Design review of a nanobody against a LexA DNA-binding domain protein

This site asks a binder to cover exposed hydrophobic side chains while accommodating the charged groups around them and the polar backbone of a neighbouring loop. It belongs to a LexA repressor DNA-binding domain-containing protein from Hyphomicrobiales.

Target sequence: MGLTQRQADCLRVIRERLAQSGVPPTYDEICLQLGVASKSTVARLVDALVERGHLRRMPHLARGLALAGEFSAKAEAGLSRLQERMGCSRAELVRRAVEDFVAREVQQ

Starting nanobody: QLQLVESGGGLVQAGGSLRLSCTASGSTSLMGWFRQGPGKEREFVAYISEDGSNTYYADSVKGRFTISRDNAKNTLYLQMNSLKSEDTAVYYCAAFSSSNSNEAVWGKGTRVTVSS

Computed backbone of the complex, before any changes:
Amino acid sequence: MGLTQRQADCLRVIRERLAQSGVPPTYDEICLQLGVASKSTVARLVDALVERGHLRRMPHLARGLALAGEFSAKAEAGLSRLQERMGCSRAELVRRAVEDFVAREVQQ
Amino acid sequence: QLQLVESGGGLVQAGGSLRLSCTASGSTSLMGWFRQGPGKEREFVAYISEDGSNTYYADSVKGRFTISRDNAKNTLYLQMNSLKSEDTAVYYCAAFSSSNSNEAVWGKGTRVTVSS
Repeated sequence: MGLTQRQADCLRVIRERLAQSGVPPTYDEICLQLGVASKSTVARLVDALVERGHLRRMPHLARGLALAGEFSAKAEAGLSRLQERMGCSRAELVRRAVEDFVAREVQQ
Repeated sequence: QLQLVESGGGLVQAGGSLRLSCTASGSTSLMGWFRQGPGKEREFVAYISEDGSNTYYADSVKGRFTISRDNAKNTLYLQMNSLKSEDTAVYYCAAFSSSNSNEAVWGKGTRVTVSS
């Protein structure tokens, strides 16, 4: 991963806030926590992290930052519903999905 | 322009308590505390949202320090309990102005010395 130190620090701040409370920080909060001079600097760091695939950004929301997960938000919501319905762990569902896909694709 | 003045620093024994204040010359949105220890880089301590509903603390101070604000007085507080020698630092207040929110404004700092 070719992140600059400031980009890595920004990503760490976002991860820590999400891990602690489940709510992403605003740009103002990132700005203060990193000790950078302006929110324009934070905007450039976030833009770089989105471009590099580490973050997703929901437009027009003050707390619209999210980690770019392994799967899409739609897929994560679907996994959650399946866990409730089927009583399986997320890891088991993912394992089954990968095995089923590989089995189909290898037989072609 | 927004100005911030810290006060309440001093000499205190380890295990003791101290309350810092930061008075702003005008309305502020997000406010926070930072500190710089001898020979160290400036580090984040805590921030608090405009209405006080969202607070966040550095791990090194969580559970010992409490950030609060009184918007009627344009004043930010830091209650520091169970002080340790590693809390020795110059403490800085920072804030965004309600009317110009692109750049944070910083105070000149207040010195806290924790002796053993």

Residues are numbered sequentially along each chain, not by an antibody scheme. Every structure and outcome here comes from computation, and none from an assay.

Mutant 1. The starting nanobody takes three swaps: L30A, N54T and E103R. L30 lies against target D28, E29 and L32, N54 grazes target R17 and R63, and E103 rests on target S38. With these introduced, we see much tighter predicted binding, and this becomes the working design. A30 keeps only D28, T54 meets R17, and R103 adds a hydrogen bond to the target's A37 backbone. Binder S29 also bonds to D28. The new polar contacts may help, but no swap is isolated.

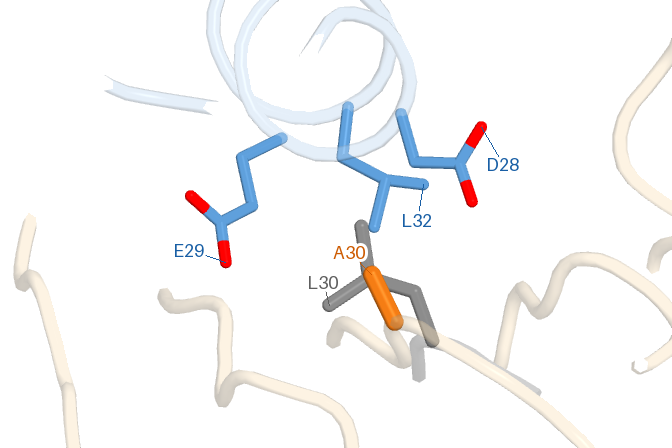
L30A beside target D28, E29 and L32, with the old side chain gray, the new one orange and target residues blue. In every panel, a dashed line is a polar contact in that particular model; the text follows the consensus of the predictions, so the two can differ.

Mutant 2. The swaps are F96G and N102D. F96 sits against target D28, C31, L32 and K39, while N102 hydrogen-bonds to target K39 and S40. In predicted binding, the mutant falls far short of the working design. It has no reliable pose, plausibly because glycine leaves the ring's space empty, though N102D could contribute.

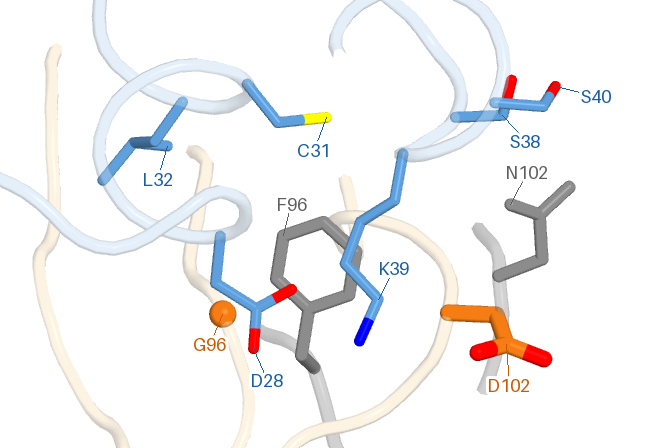
N102D and F96G with target D28, C31, L32, S38, K39 and S40.

Mutant 3. Y56R replaces a tyrosine that hydrogen-bonds to target E16 and Q33, and F96I replaces the ring over target C31 and L32. Of the two designs, the better predicted binder is the working design, by far. The mutant cannot be placed with confidence. Losing both aromatic surfaces may cost too much packing.

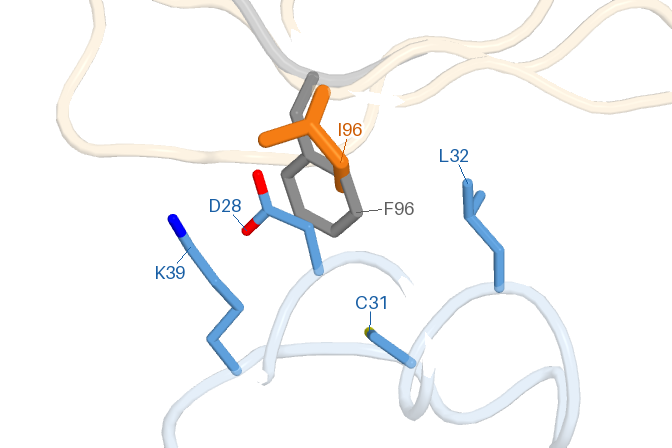
F96I, overlaid on the earlier design's pose, with target D28, C31, L32 and K39.

Mutant 4. M31F, T54D and F96Y come together. M31 grazes target L32, T54 rests on target R17, and F96 covers the patch around target C31. The computed result for binding is a large loss, with no dependable pose. A hydroxyl at 96 may be hard to bury, or F31 may crowd its surroundings.

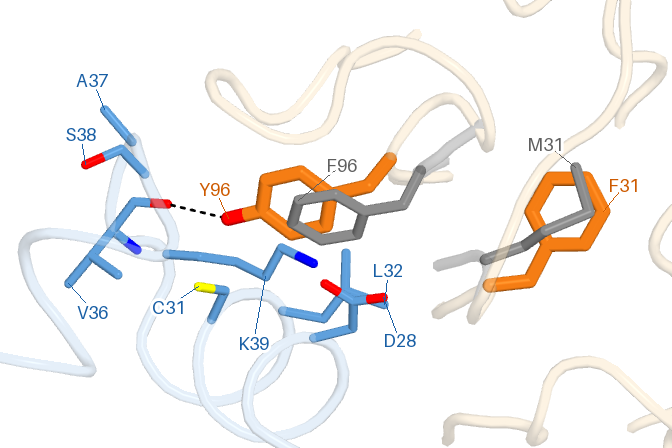
F96Y and M31F with target D28, C31, L32 and V36 through K39.

Mutant 5. S49W enlarges a residue that only brushes target E29 and R63, and N102Q lengthens the side chain bonded to target S40. The predicted consequence is that binding worsens sharply. No trustworthy pose shows why. Tryptophan may not fit, or the longer amide may overshoot its partner.

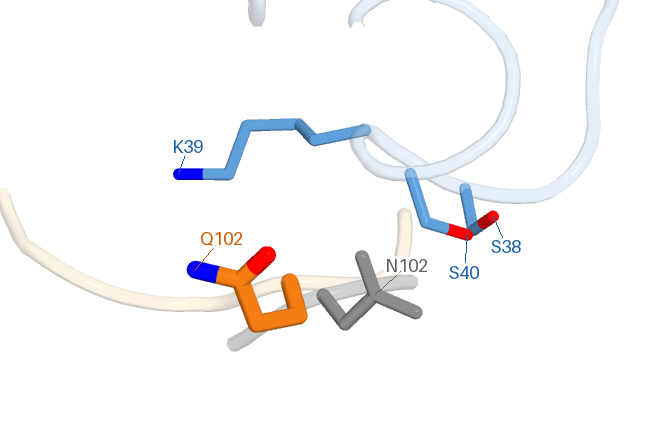
N102Q with target S38, K39 and S40.

Mutant 6. S49V alters the same marginal serine, and F96I alters the contact with target D28, C31, L32 and K39. If both are introduced, binding is expected to weaken greatly. The pose is again uncertain. Isoleucine is hydrophobic, but its branched shape may substitute poorly for a flat ring.

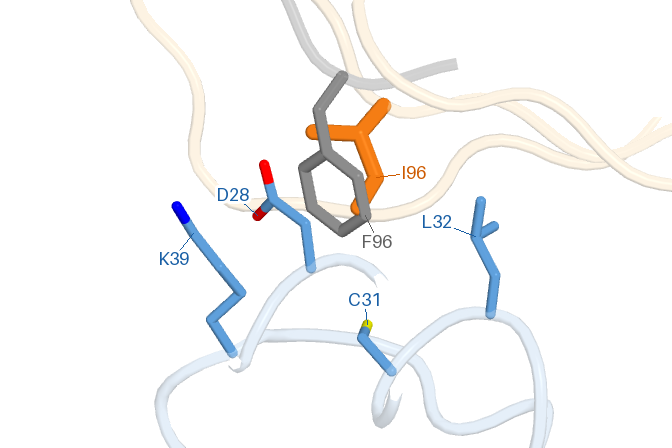
F96I with target D28, C31, L32 and K39.

Mutant 7. Y56A trims the partner of target E16 and Q33, while F96L puts an aliphatic chain over target C31 and L32. With this pair, we see much looser modelled binding. No convincing complex forms, and either missing ring could be responsible.

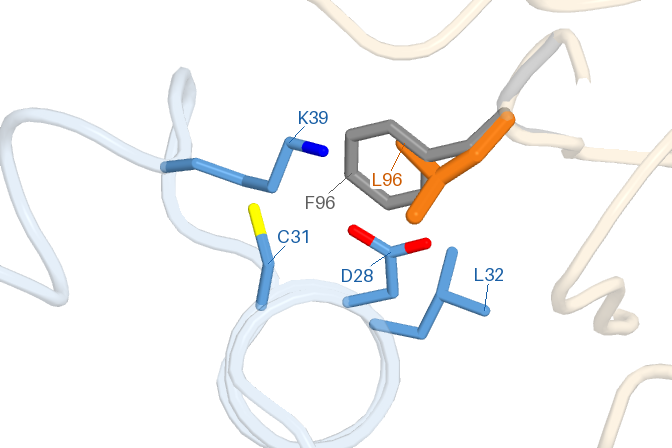
F96L, overlaid on the earlier design's pose, with target D28, C31, L32 and K39.

Mutant 8. The swaps are N102D and R103S. N102 bonds to target K39 and S40, and R103 bonds to the target's A37 backbone while touching its S38. The mutant's predicted binding parallels that of the working design, which stays. D102 keeps bonds to K39 and S40 and adds S38, S103 still bonds to A37, and binder N100 loses its bond to K39. The substitutes seem to do much the same job, which points to F96G as the main problem in mutant 2.

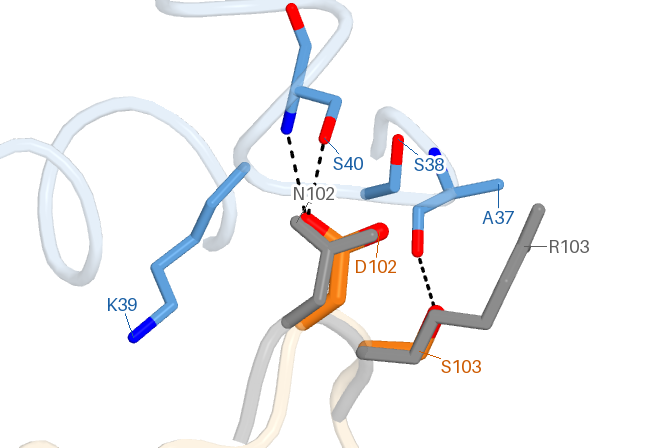
N102D and R103S with target A37, S38, K39 and S40.

Mutant 9. M31V shortens a residue at the edge of target L32, and F96Y adds a hydroxyl to the ring against target C31 and L32. Between mutant and working design, the prediction strongly prefers the working design. The mutant finds no settled pose. F96Y has now fared badly with both a large and a small residue at 31, making the hydroxyl a suspect, although M31 itself could matter.

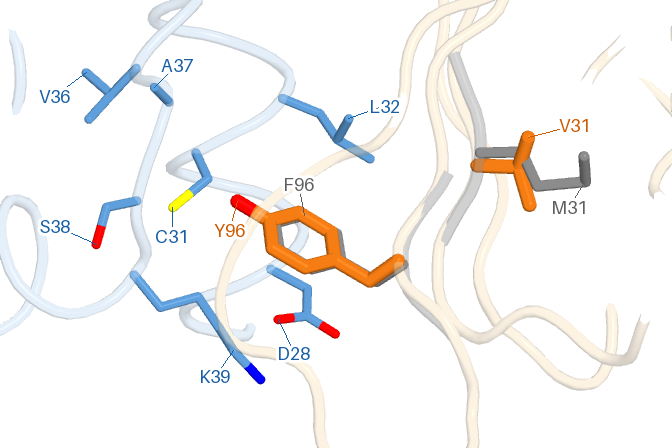
F96Y and M31V with target D28, C31, L32 and V36 through K39.

Mutant 10. Y47R accompanies F96Y. Y47 hydrogen-bonds to target R17 and lies along target E29, L32 and Q33, sharing L32 with F96. Binding is computed to suffer a large loss, and the pose is unresolved. Arginine could repel R17, but F96Y may be enough to explain the result.

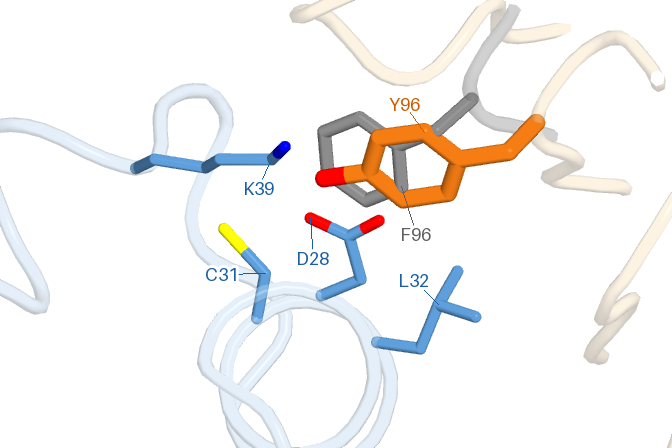
F96Y with target D28, C31, L32 and K39.

Mutant 11. T54V removes a hydroxyl beside target R17, and N102P removes the amide bonded to target S40. The consequence is that predicted binding holds, and neither swap is kept. V54 only skims the target, while P102 retains the backbone-to-backbone bond with target K39, and binder S99 gains a bond to that lysine. This suggests that the main chain matters more than the side chain at 102.

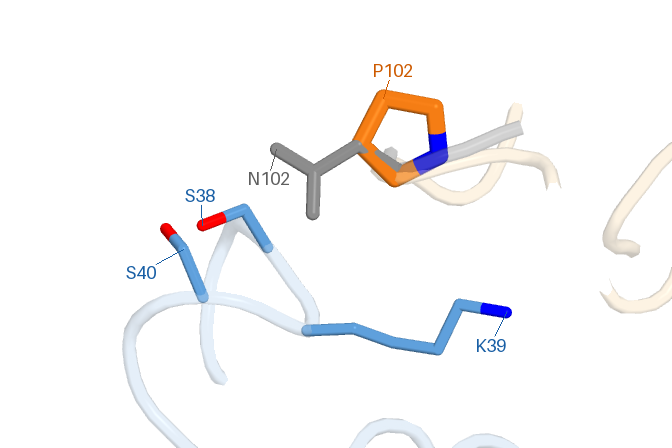
N102P with target S38, K39 and S40.

Mutant 12. Y47Q is paired with N102D. Y47 bonds to target R17 and contacts target E29, L32 and Q33, while N102 holds target K39 and S40. If these swaps are made, binding is predicted to improve, and both enter the working design. Q47 keeps the R17 bond and adds one to the E29 backbone, and D102 retains both partners. Binder T55 and Y56 now reach target Q20. Glutamine both donates and accepts hydrogen bonds, which may suit this polar spot, though it is not tested alone.

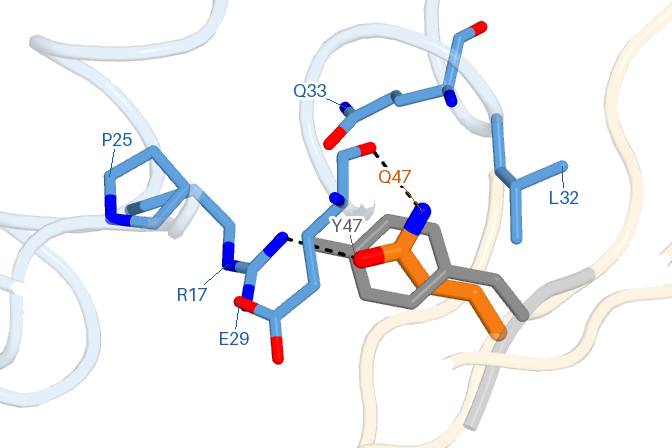
Y47Q with target R17, P25, E29, L32 and Q33.

Mutant 13. A30L restores the original leucine where alanine touches only target D28, and S97P changes a residue with no steady target contact. We see tighter predicted binding, and both swaps are carried forward. L30 again spans target D28, E29 and L32, although binder S29 loses its bond to D28. P97 still makes no steady contact. Broader packing or a stiffer binder loop could explain the gain, so mutant 1 may have improved despite L30A.

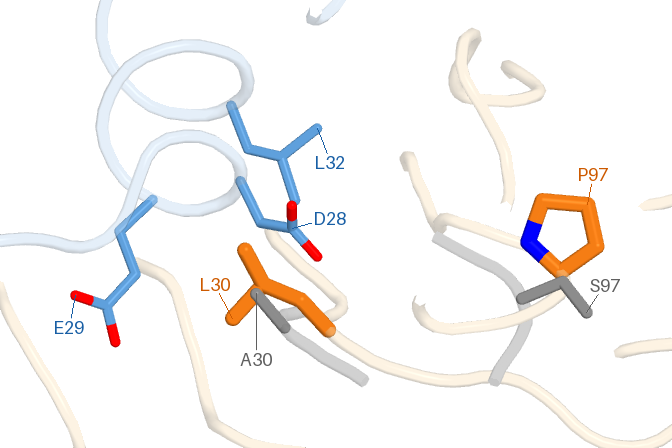
A30L and S97P with target D28, E29 and L32.

Mutant 14. G32F adds a ring where glycine scarcely reaches target L32, and Q47K replaces the amide bonded to target R17 and E29. The mutant's modelled binding greatly underperforms the working design. With no credible pose, the cause is uncertain. The ring may clash, and lysine, like arginine earlier, would bring positive charge near R17.

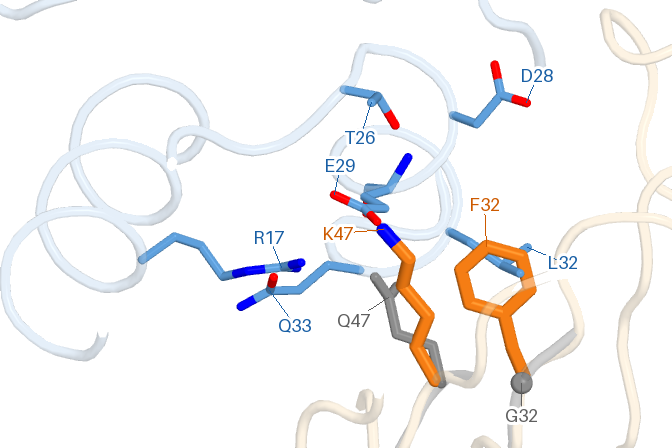
Q47K and G32F, overlaid on the earlier design's pose, with target R17, T26, D28, E29, L32 and Q33.

Mutant 15. The swaps are R103Y and A104W. R103 now rests on target A37 and S38, and A104 lightly touches target L32 and A37. Of the two designs, the better predicted binder is the working design. Y103 keeps the same neighbours, and W104 meets target L32, G35 and V36, bonding to the V36 backbone. Binder F34 loses target Q33, but the contacts do not readily explain the decline.

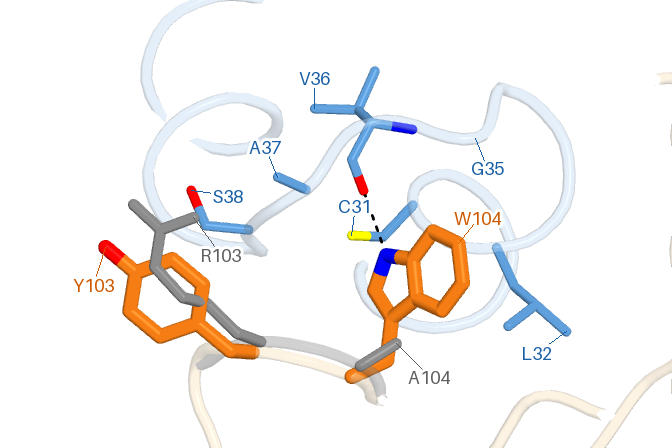
A104W and R103Y with target C31, L32 and G35 through S38.

Mutant 16. F96K replaces the ring against target D28, C31, L32 and K39, and R103F replaces the arginine on target A37 and S38. The computed result is a large loss in binding relative to the working design. K96 forms a salt bridge with D28 but gives up the other partners, and F103 only grazes A37. Binder S101 and D102 lose their backbone bonds to K39. A charge pair apparently cannot repay the lost packing and backbone pairing.

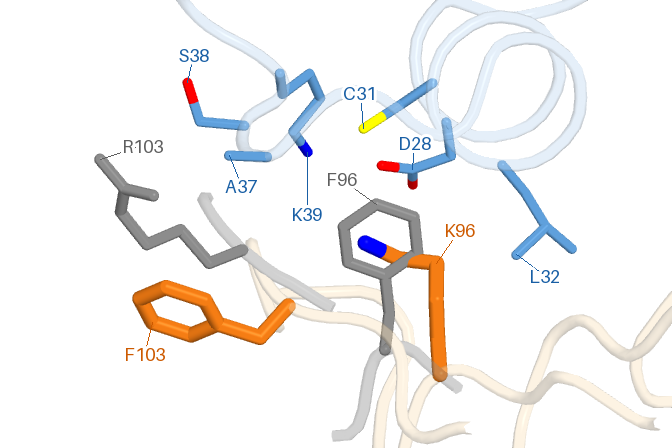
F96K and R103F with target D28, C31, L32, A37, S38 and K39.

The best design overall is mutant 13, which is predicted to bind far better than the start and has a confidently modelled interface. It carries Y47Q, N54T, S97P, N102D and E103R.

Final sequence: QLQLVESGGGLVQAGGSLRLSCTASGSTSLMGWFRQGPGKEREFVAQISEDGSTTYYADSVKGRFTISRDNAKNTLYLQMNSLKSEDTAVYYCAAFPSSNSDRAVWGKGTRVTVSS

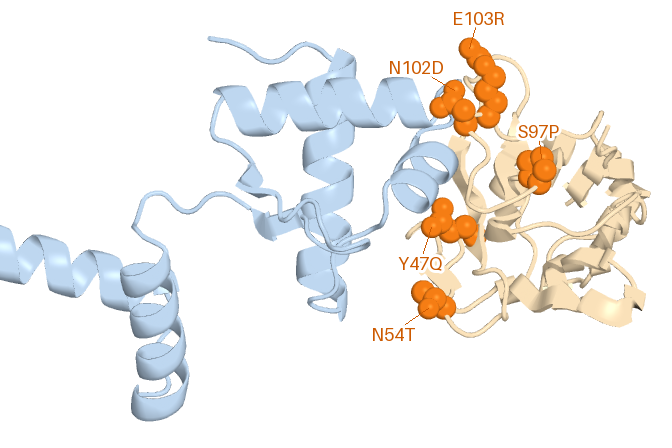
The final complex, with the target pale blue, the binder pale orange and side chains that differ from the start as orange spheres.

The predictions favor a hydrophobic cover over target L32, supplied by binder L30, F34 and F96. Phenylalanine at 96 looks the most important to keep: every mutant that replaces it fares far worse, although each carries other swaps too. Beside this cover, they favor a neutral hydrogen-bonding residue at binder 47, such as glutamine, between target R17 and E29, with aromatic F44 and Y56 against target Q33.

Target K39 is held through the backbone of binder positions 99, 101 and 102. Side chains are freer here, with asparagine, aspartate or proline tolerated at 102, and arginine or serine at 103. On the evidence of combined swaps, the changes to avoid are positive charge at 47 or 96, loss of Y56, and added bulk at 32, 49 or 104.